Client: The target is the transcriptional regulator MraZ from Candidatus Paceibacterota.

Target sequence: MFIGKYYYTLESKGRVSLPKVFRTHQKNWVITRGLDGAIFLFPETIYQLEVEKLSQLSSHKRIVRDAVRLLSNDAVNLTPDKLGRISIPDYLIATAGLSKNLVIVGSLSKVEIWDRDKYHTYMETLVVAAETTVEQLPGQV

Starting minibinder: DDDDLDFVGFRSVGDIYVITLRDDDGNEYVVFLEVVDYSDGKVKVNVVVAVFKPGAKKASKVTRFTITISEEEFQSLEFLLWALDLYAKSKQ

Co-folded model of the target and the binder:
Amino acid sequence: MFIGKYYYTLESKGRVSLPKVFRTHQKNWVITRGLDGAIFLFPETIYQLEVEKLSQLSSHKRIVRDAVRLLSNDAVNLTPDKLGRISIPDYLIATAGLSKNLVIVGSLSKVEIWDRDKYHTYMETLVVAAETTVEQLPGQV
Amino acid sequence: DDDDLDFVGFRSVGDIYVITLRDDDGNEYVVFLEVVDYSDGKVKVNVVVAVFKPGAKKASKVTRFTITISEEEFQSLEFLLWALDLYAKSKQ
């Protein structure tokens, strides 16, 4: 289980430190594009398990099978170096719009990497949307 | 099921997850999930479902409830929604 927010800088050659608490018992990772402005970083074993689960489901639905193939094509295996840094592929830096300041967020079964300013802007936007919707019906659920 | 809800998109940040679905009449169902507790291999999730008629700025119906599911089930649900969102965007 991955929990917490950690603030890091993007170093030369796309390198960033991975929090020690996240990598203590986890050597092999899969990095891929996430949702919106996120990069997703999965433990390799969890990624393989979830792909296998979807592949079993996809035997009944072509659209699910096509989705699995698309996400597998974009995934890259990686392992932190001796200093605990990972090299983020250039295409992920571009698609996530990463600049110098990053936030690395635990999200239970995976880790997310975001541009710091975009993360906080997006968090504010999503929270406001949720609050506005709930306030339209002030009664009890 | 054949309630004709089509997947539109999935967004998430932190413990907040948003799923957008659409029916054949163009009504949008915006499902907000908030993970509020983690214990004993389970997650407690607050759910808000807001329904918008086509073009509406305000929800015509809002329903709220709480569910408890296993961490493994939530992990698989999130993974599926993420895969569907990637596929949907690849078709645009």

Consultant: Every structure and binding effect here is a computed prediction, presumably a reasonable guess, rather than a measurement.

Client: True or false: with the starting binder as the reference, F65R, E78L and L80I would favor binding.

Consultant: False; predicted binding is about the same, so the reference stays. Binder position 65 has no steady contact either way, and Ile80 meets the target's Leu54 as leucine does. Leu78 gives up a salt bridge to target Lys110, while binder Gln75 trades its hydrogen bond to target Glu50 for contact with Leu108. Neither polar link seems indispensable here.

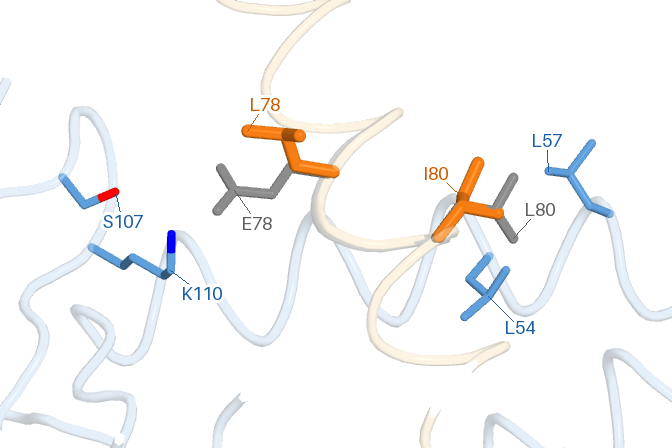
E78L and L80I beside target Leu54 and Lys110, with old side chains gray, new ones orange and target residues blue. Only one of the repeated predictions is pictured each time, with dashes for its possible hydrogen bonds; the text counts only contacts that most of the models share.

Client: What's the binding outcome of W82Y?

Consultant: A predicted improvement, and this becomes the reference. Like tryptophan, the binder's helical Tyr82 lies against target Gly34, Leu35, Phe40, Phe42 and Leu71 and hydrogen-bonds to the backbone of Arg33. Contact with target Thr32 goes, and binder Lys89 gains a salt bridge to target Asp36. The smaller ring may fit this largely nonpolar pocket more comfortably while still donating a hydrogen bond.

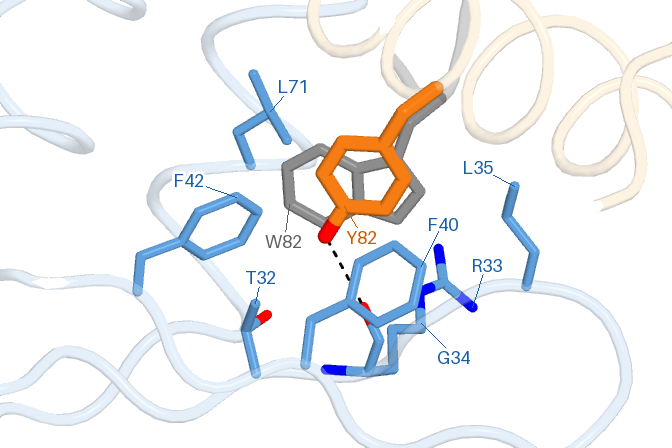
W82Y among target Thr32, Arg33, Leu35, Phe40, Phe42 and Leu71.

Client: Assess whether the V13A design is likely to gain or lose affinity.

Consultant: Likely neither; predicted affinity holds, and valine stays. On the binder's first strand, alanine keeps touching target Tyr122 and Met123 but no longer reaches Trp114, Tyr119 or Leu126. Those extra contacts apparently add little.

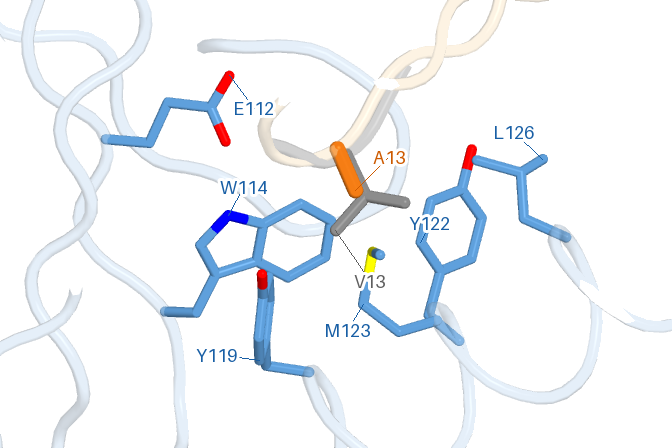
V13A with target Trp114, Tyr119, Tyr122, Met123 and Leu126.

Client: Would a design with F32S, V48L, R64V and F79N be expected to bind less well than the reference?

Consultant: Yes, far weaker binding is predicted, so it is dropped. No reliable bound arrangement emerges. In the reference, binder Phe79 sits among target Phe42, Tyr47, Val51, Leu54 and Leu71, while binder Phe32 covers target Ala129, Ala130 and Thr133. Small polar replacements plausibly suit neither surface, though the four changes share the blame.

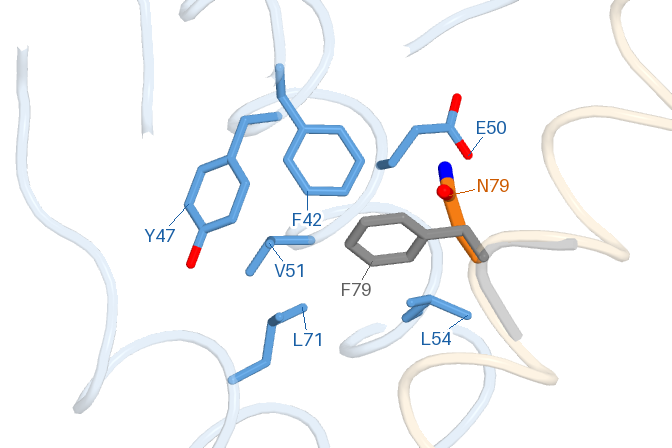
F79N with target Phe42, Tyr47, Val51, Leu54 and Leu71.

Client: How would you characterise the impact of R11D, F32K, V48T and K89E on the bound state?

Consultant: It is predicted to be strongly destabilised, and the reference stands. The binder shifts, and its strand positions 11, 32 and 48 lose their hold on target residues including Tyr122, Ala130 and Val134. Binder Glu89 cannot keep the salt bridge to target Asp36. Two new acids near that aspartate may repel it, and the more polar strand face probably suits the target helix poorly.

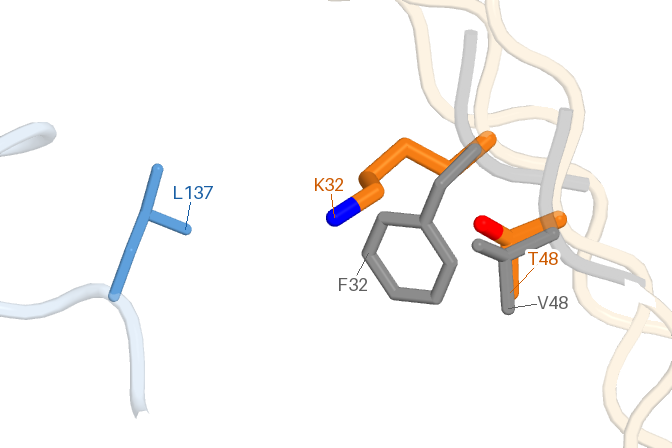
F32K and V48T near target Leu137, with the old binder laid onto the new pose.

Client: True or false: relative to the reference, S60G would favor binding.

Consultant: False; modelled binding is essentially unaffected, and serine stays. Neither residue at this spot on the binder's fifth strand makes lasting contact with the target.

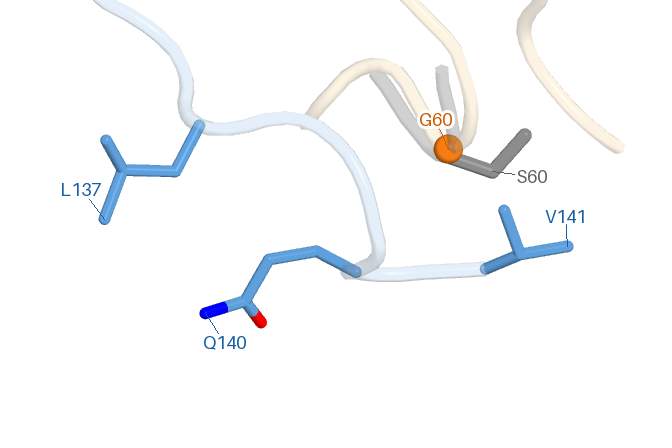
S60G with target Leu137, Gln140 and Val141.

Client: What's the binding outcome of F32R, Y82W, A83L and S90L?

Consultant: A large predicted reduction, so none is kept. The binder's helix actually adds contacts, with Leu83 reaching target Val68 and Leu90 reaching target Arg33. Its sheet loses them: Arg32 has no steady partner, and Val48 and Val62 leave target Val134 and Leu137. A charge at position 32 may loosen the sheet, and tryptophan undoes an earlier gain, but their shares can't be separated.

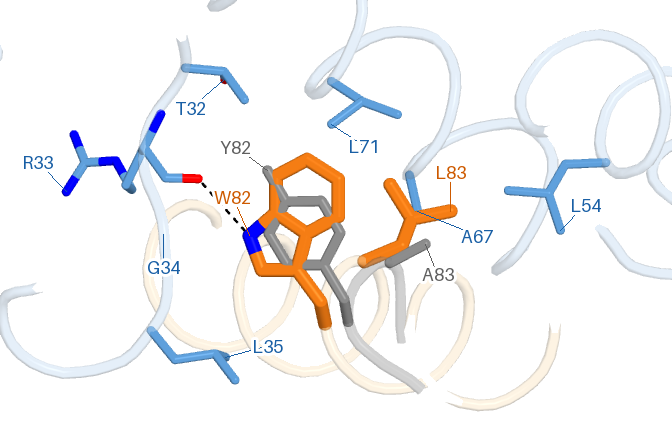
Y82W and A83L with target Arg33, Leu35, Leu54, Ala67 and Leu71.

Client: Is a design with Y38A, V48I and E71Q likely to gain or lose affinity?

Consultant: It is predicted to gain affinity and becomes the reference. Binder Ala38 keeps target Met1 but gives up Ile3 and Leu108. Binder Ile48 and Gln71 retain their target partners, Val134 and Met1, and the salt bridge from binder Lys89 disappears. Isoleucine may fill its space better, but the contacts don't really explain the gain.

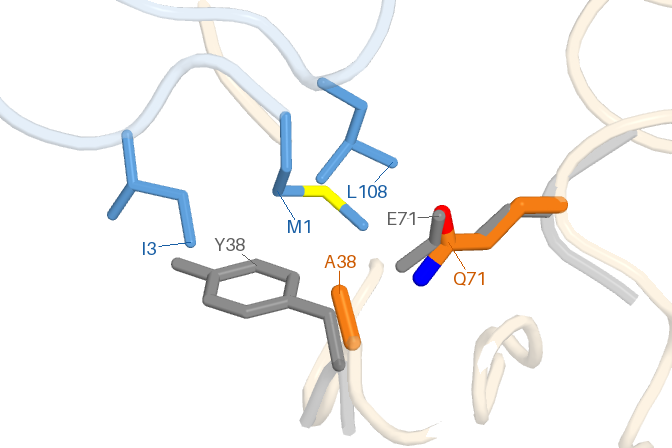
Y38A and E71Q with target Met1, Ile3 and Leu108.

Client: Is weaker binding expected from R11M, F32M, F79V and D85E?

Consultant: Yes, much weaker binding is predicted, and the reference is unchanged. The binder can't be placed with confidence, so there are no new contacts to read. Its positions 32 and 79 stay hydrophobic but lose their rings, hinting that size and shape matter too, although the other two changes could contribute.

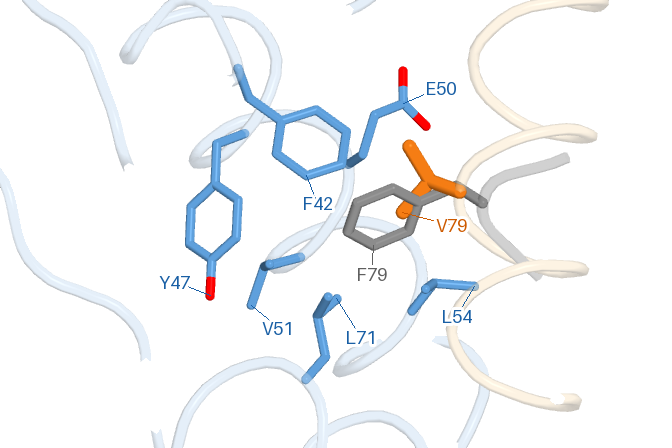
F79V with target Phe42, Tyr47, Val51, Leu54 and Leu71.

Client: How do A38G, A59E, E78D and Y87A affect the bound state?

Consultant: The modelled complex is destabilised, so they are set aside. Binder Tyr87 spans target Ile63, Asp66, Ala67 and Leu70, whereas alanine reaches only Asp66 and Ala67. Binder position 59 loses its backbone hydrogen bond to target Gln136, and Gly38 only grazes target Met1. Binder Asp78 keeps the salt bridge to target Lys110, and Lys91 gains one to target Asp66, apparently without making up for the losses.

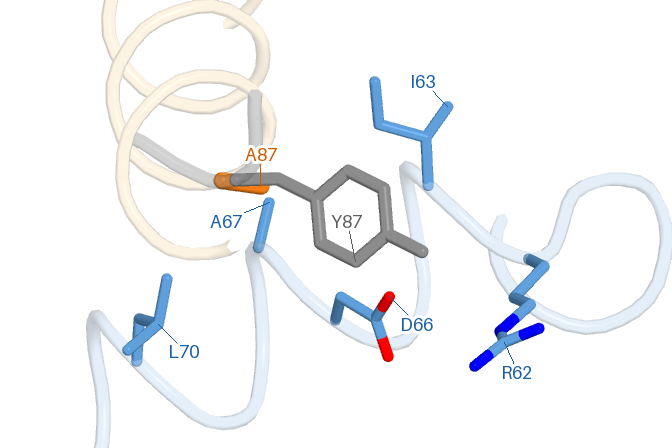
Y87A with target Ile63, Asp66, Ala67 and Leu70.

Client: True or false: K58L, Q71K and S76M would favor binding.

Consultant: False; they are predicted to disfavor it strongly and are dropped. Binder Ser76 hydrogen-bonds to target Glu50 and Lys53, while methionine merely rests against Lys53. Neighbouring binder Gln75 also loses target Ile46 and Glu50. Contacts at binder positions 58 and 71 look unchanged, so disruption of this polar cluster is a plausible cause, though not an isolated one.

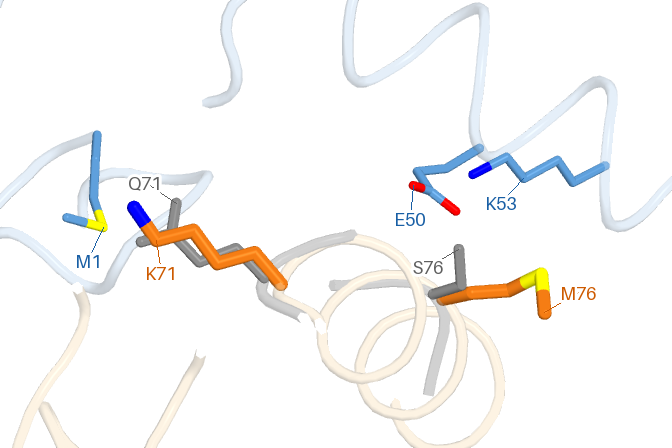
S76M and Q71K with target Met1, Glu50 and Lys53.

Client: What's the binding outcome of A59P?

Consultant: No meaningful shift is predicted, and alanine stays. In this binder loop, proline replaces a backbone hydrogen bond to target Gln136 with simple packing. Proline has no backbone NH to donate, but its ring may compensate.

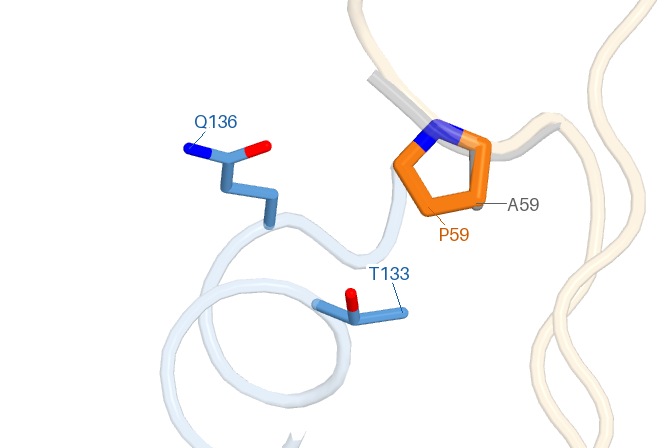
A59P with target Thr133 and Gln136.

Client: Assess whether I16V, A38G, Q75D and D85T are likely to raise or lower affinity.

Consultant: A large loss is expected, so the reference stands. The shorter binder residues Val16 and Gly38 lose target Leu126 and Met1 respectively, while Thr85 still meets target Leu35. Binder Gln75 touches target Ile46 and Ser109 and hydrogen-bonds to Glu50; aspartate hardly reaches that site. Its negative charge may also repel the glutamate, compounding the lost packing.

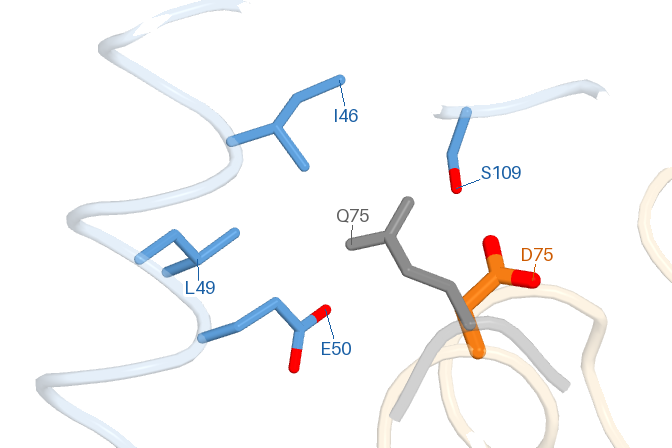
Q75D with target Ile46, Glu50 and Ser109.

Client: Would the V62A, Q71M, Q75F and F79R design be expected to bind less well?

Consultant: Yes, far weaker binding is predicted, and it is discarded. Again no trustworthy complex emerges. Arginine at binder position 79 would bring a charge into a mostly hydrophobic pocket, which is probably costly even with target Glu50 nearby. Phenylalanine also cannot supply binder Gln75's side-chain hydrogen bond.

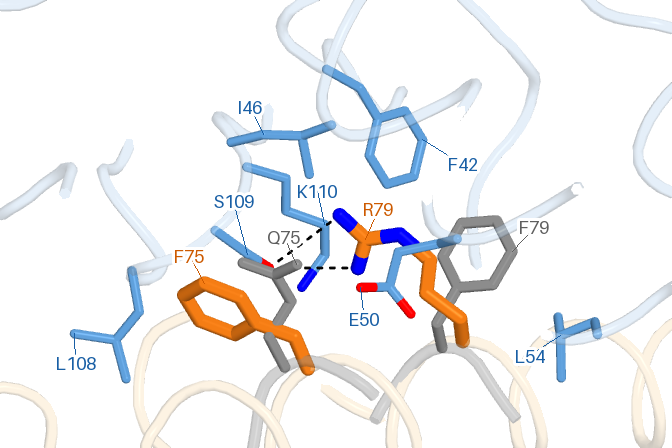
F79R and Q75F with target Phe42, Ile46, Glu50, Leu54 and Ser109.

Client: How would you characterise the impact of I16F, V62T, Q75Y and S90I?

Consultant: The bound state is computed to be less stable, so none carries forward. Binder Tyr75 lies against target Leu108 and Ser109, giving up Ile46 and the bond to Glu50, and binder Thr62 only brushes target Thr133 and Leu137. These losses may outweigh binder Phe16's added reach to target Val127 and Lys89's restored salt bridge. Binder Ile90 keeps target Leu70.

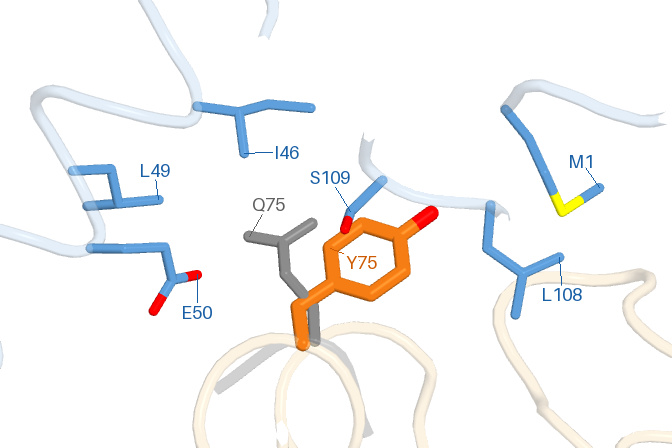
Q75Y with target Ile46, Glu50, Leu108 and Ser109.

Client: True or false: V62T, F74V, L80R and Y82M would favor binding.

Consultant: False; they are predicted to disfavor it, and the reference holds. Binder Met82 lacks tyrosine's hydrogen bond to the target's Arg33 backbone and its contacts with Gly34 and Leu71. Binder Arg80 scarcely meets target Leu54, and Phe79 loses target Val51 and Leu54. The helix seems less well seated, despite new hydrogen bonds from binder Ser12 to target Lys110 and Glu112.

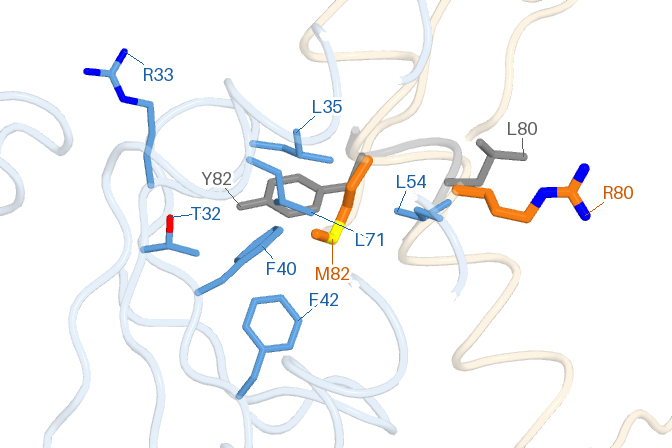
Y82M and L80R with target Arg33, Leu35, Phe40, Phe42, Leu54 and Leu71.

Client: What's the binding outcome of D6T, Y17F, E78M and S90A?

Consultant: A predicted improvement, making this the reference. Binder position 17 exchanges a hydrogen bond to target Ser107 for nonpolar contact with Leu108. Binder Met78 gives up the salt bridge to target Lys110, while binder Ser12 now hydrogen-bonds to target Ser107, Lys110 and Glu112. Binder Ala90 keeps target Leu70, and position 6 has no steady contact. Removing the tyrosine hydroxyl and the acid may free polar partners for Ser12, but no single change can be credited.

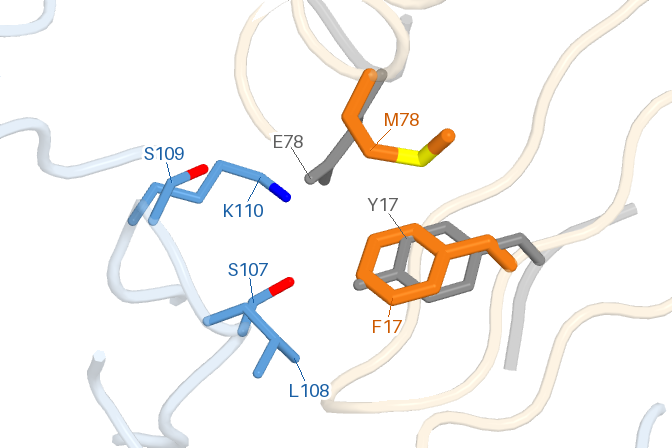
Y17F and E78M with target Ser107, Leu108 and Lys110.

Client: Assess whether Y87F is likely to gain or lose affinity.

Consultant: Likely neither; computed affinity holds, and tyrosine stays. Binder Phe87 loses target Leu70 but still covers Ile63, Asp66 and Ala67, suggesting that the hydroxyl is dispensable.

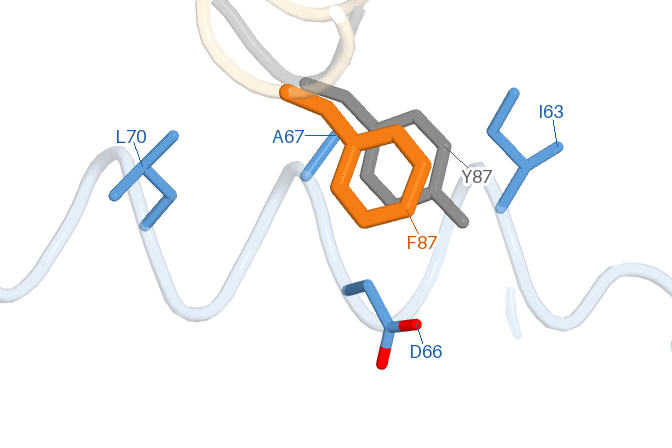
Y87F with target Ile63, Asp66, Ala67 and Leu70.

Client: Would the R64N design be expected to bind less well than the reference?

Consultant: No, comparable binding is predicted, and arginine stays. Binder Arg64 touches target Val134 and hydrogen-bonds to the backbone of Gly139, whereas asparagine meets Leu137. New contacts from binder Ile48 to target Thr133 and binder Leu80 to target Leu54 may balance the loss.

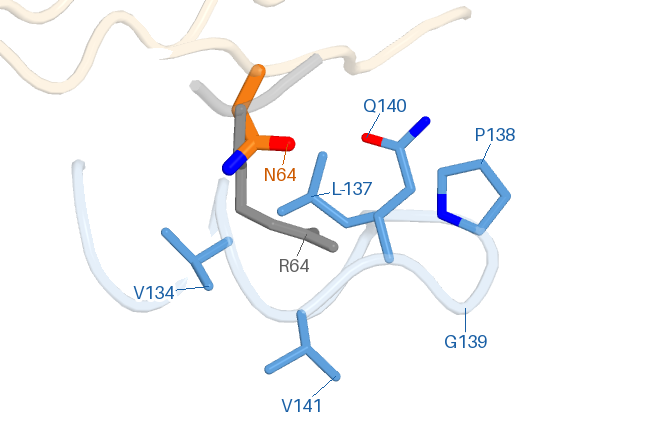
R64N with target Val134, Leu137 and Gly139.

Client: Which design is best overall?

Consultant: The one carrying D6T, Y17F, Y38A, V48I, E71Q, E78M, W82Y and S90A. It is predicted to bind far better than the start, with a confidently modelled interface.

Its sequence: DDDDLTFVGFRSVGDIFVITLRDDDGNEYVVFLEVVDASDGKVKVNVIVAVFKPGAKKASKVTRFTITISQEEFQSLMFLLYALDLYAKAKQ

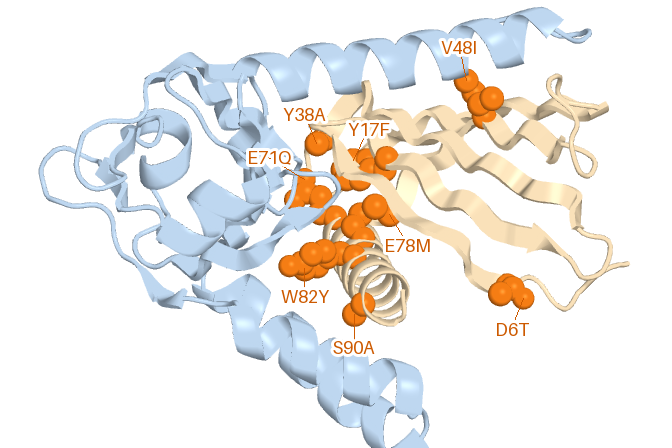
The whole final complex, with the target pale blue, the binder pale orange and side chains that differ from the start as orange spheres.

Client: What does this target want from a binder?

Consultant: The predictions favor a binder helix with aromatic anchors. Phe79 fills the target's pocket around Phe42, Tyr47 and Leu54, and either tyrosine or phenylalanine at 87 covers target Ile63 and Ala67. Binder Tyr82 combines hydrophobic contact with a hydrogen bond to the target's Arg33 backbone, and it is the only gain traced to a single change. Beside these anchors, neutral polar Gln75 and Ser76 suit target Glu50 and Lys53.

On the binder's sheet, the predictions favor hydrophobic Phe32 and Ile48 against the target helix from Ala129 to Val134, Phe17 against target Leu108, and Ser12 bonding to target Ser107, Lys110 and Glu112. Binder positions 13, 59, 60 and 64 each tolerate the single change tried, and salt bridges from 78 and 89 appear optional.

They argue against replacing the rings at binder positions 32 and 79, cutting 87 down to alanine, or putting an acid at 75 or bulk at 75 or 76. Those warnings all come from designs with several changes, so each remains an inference.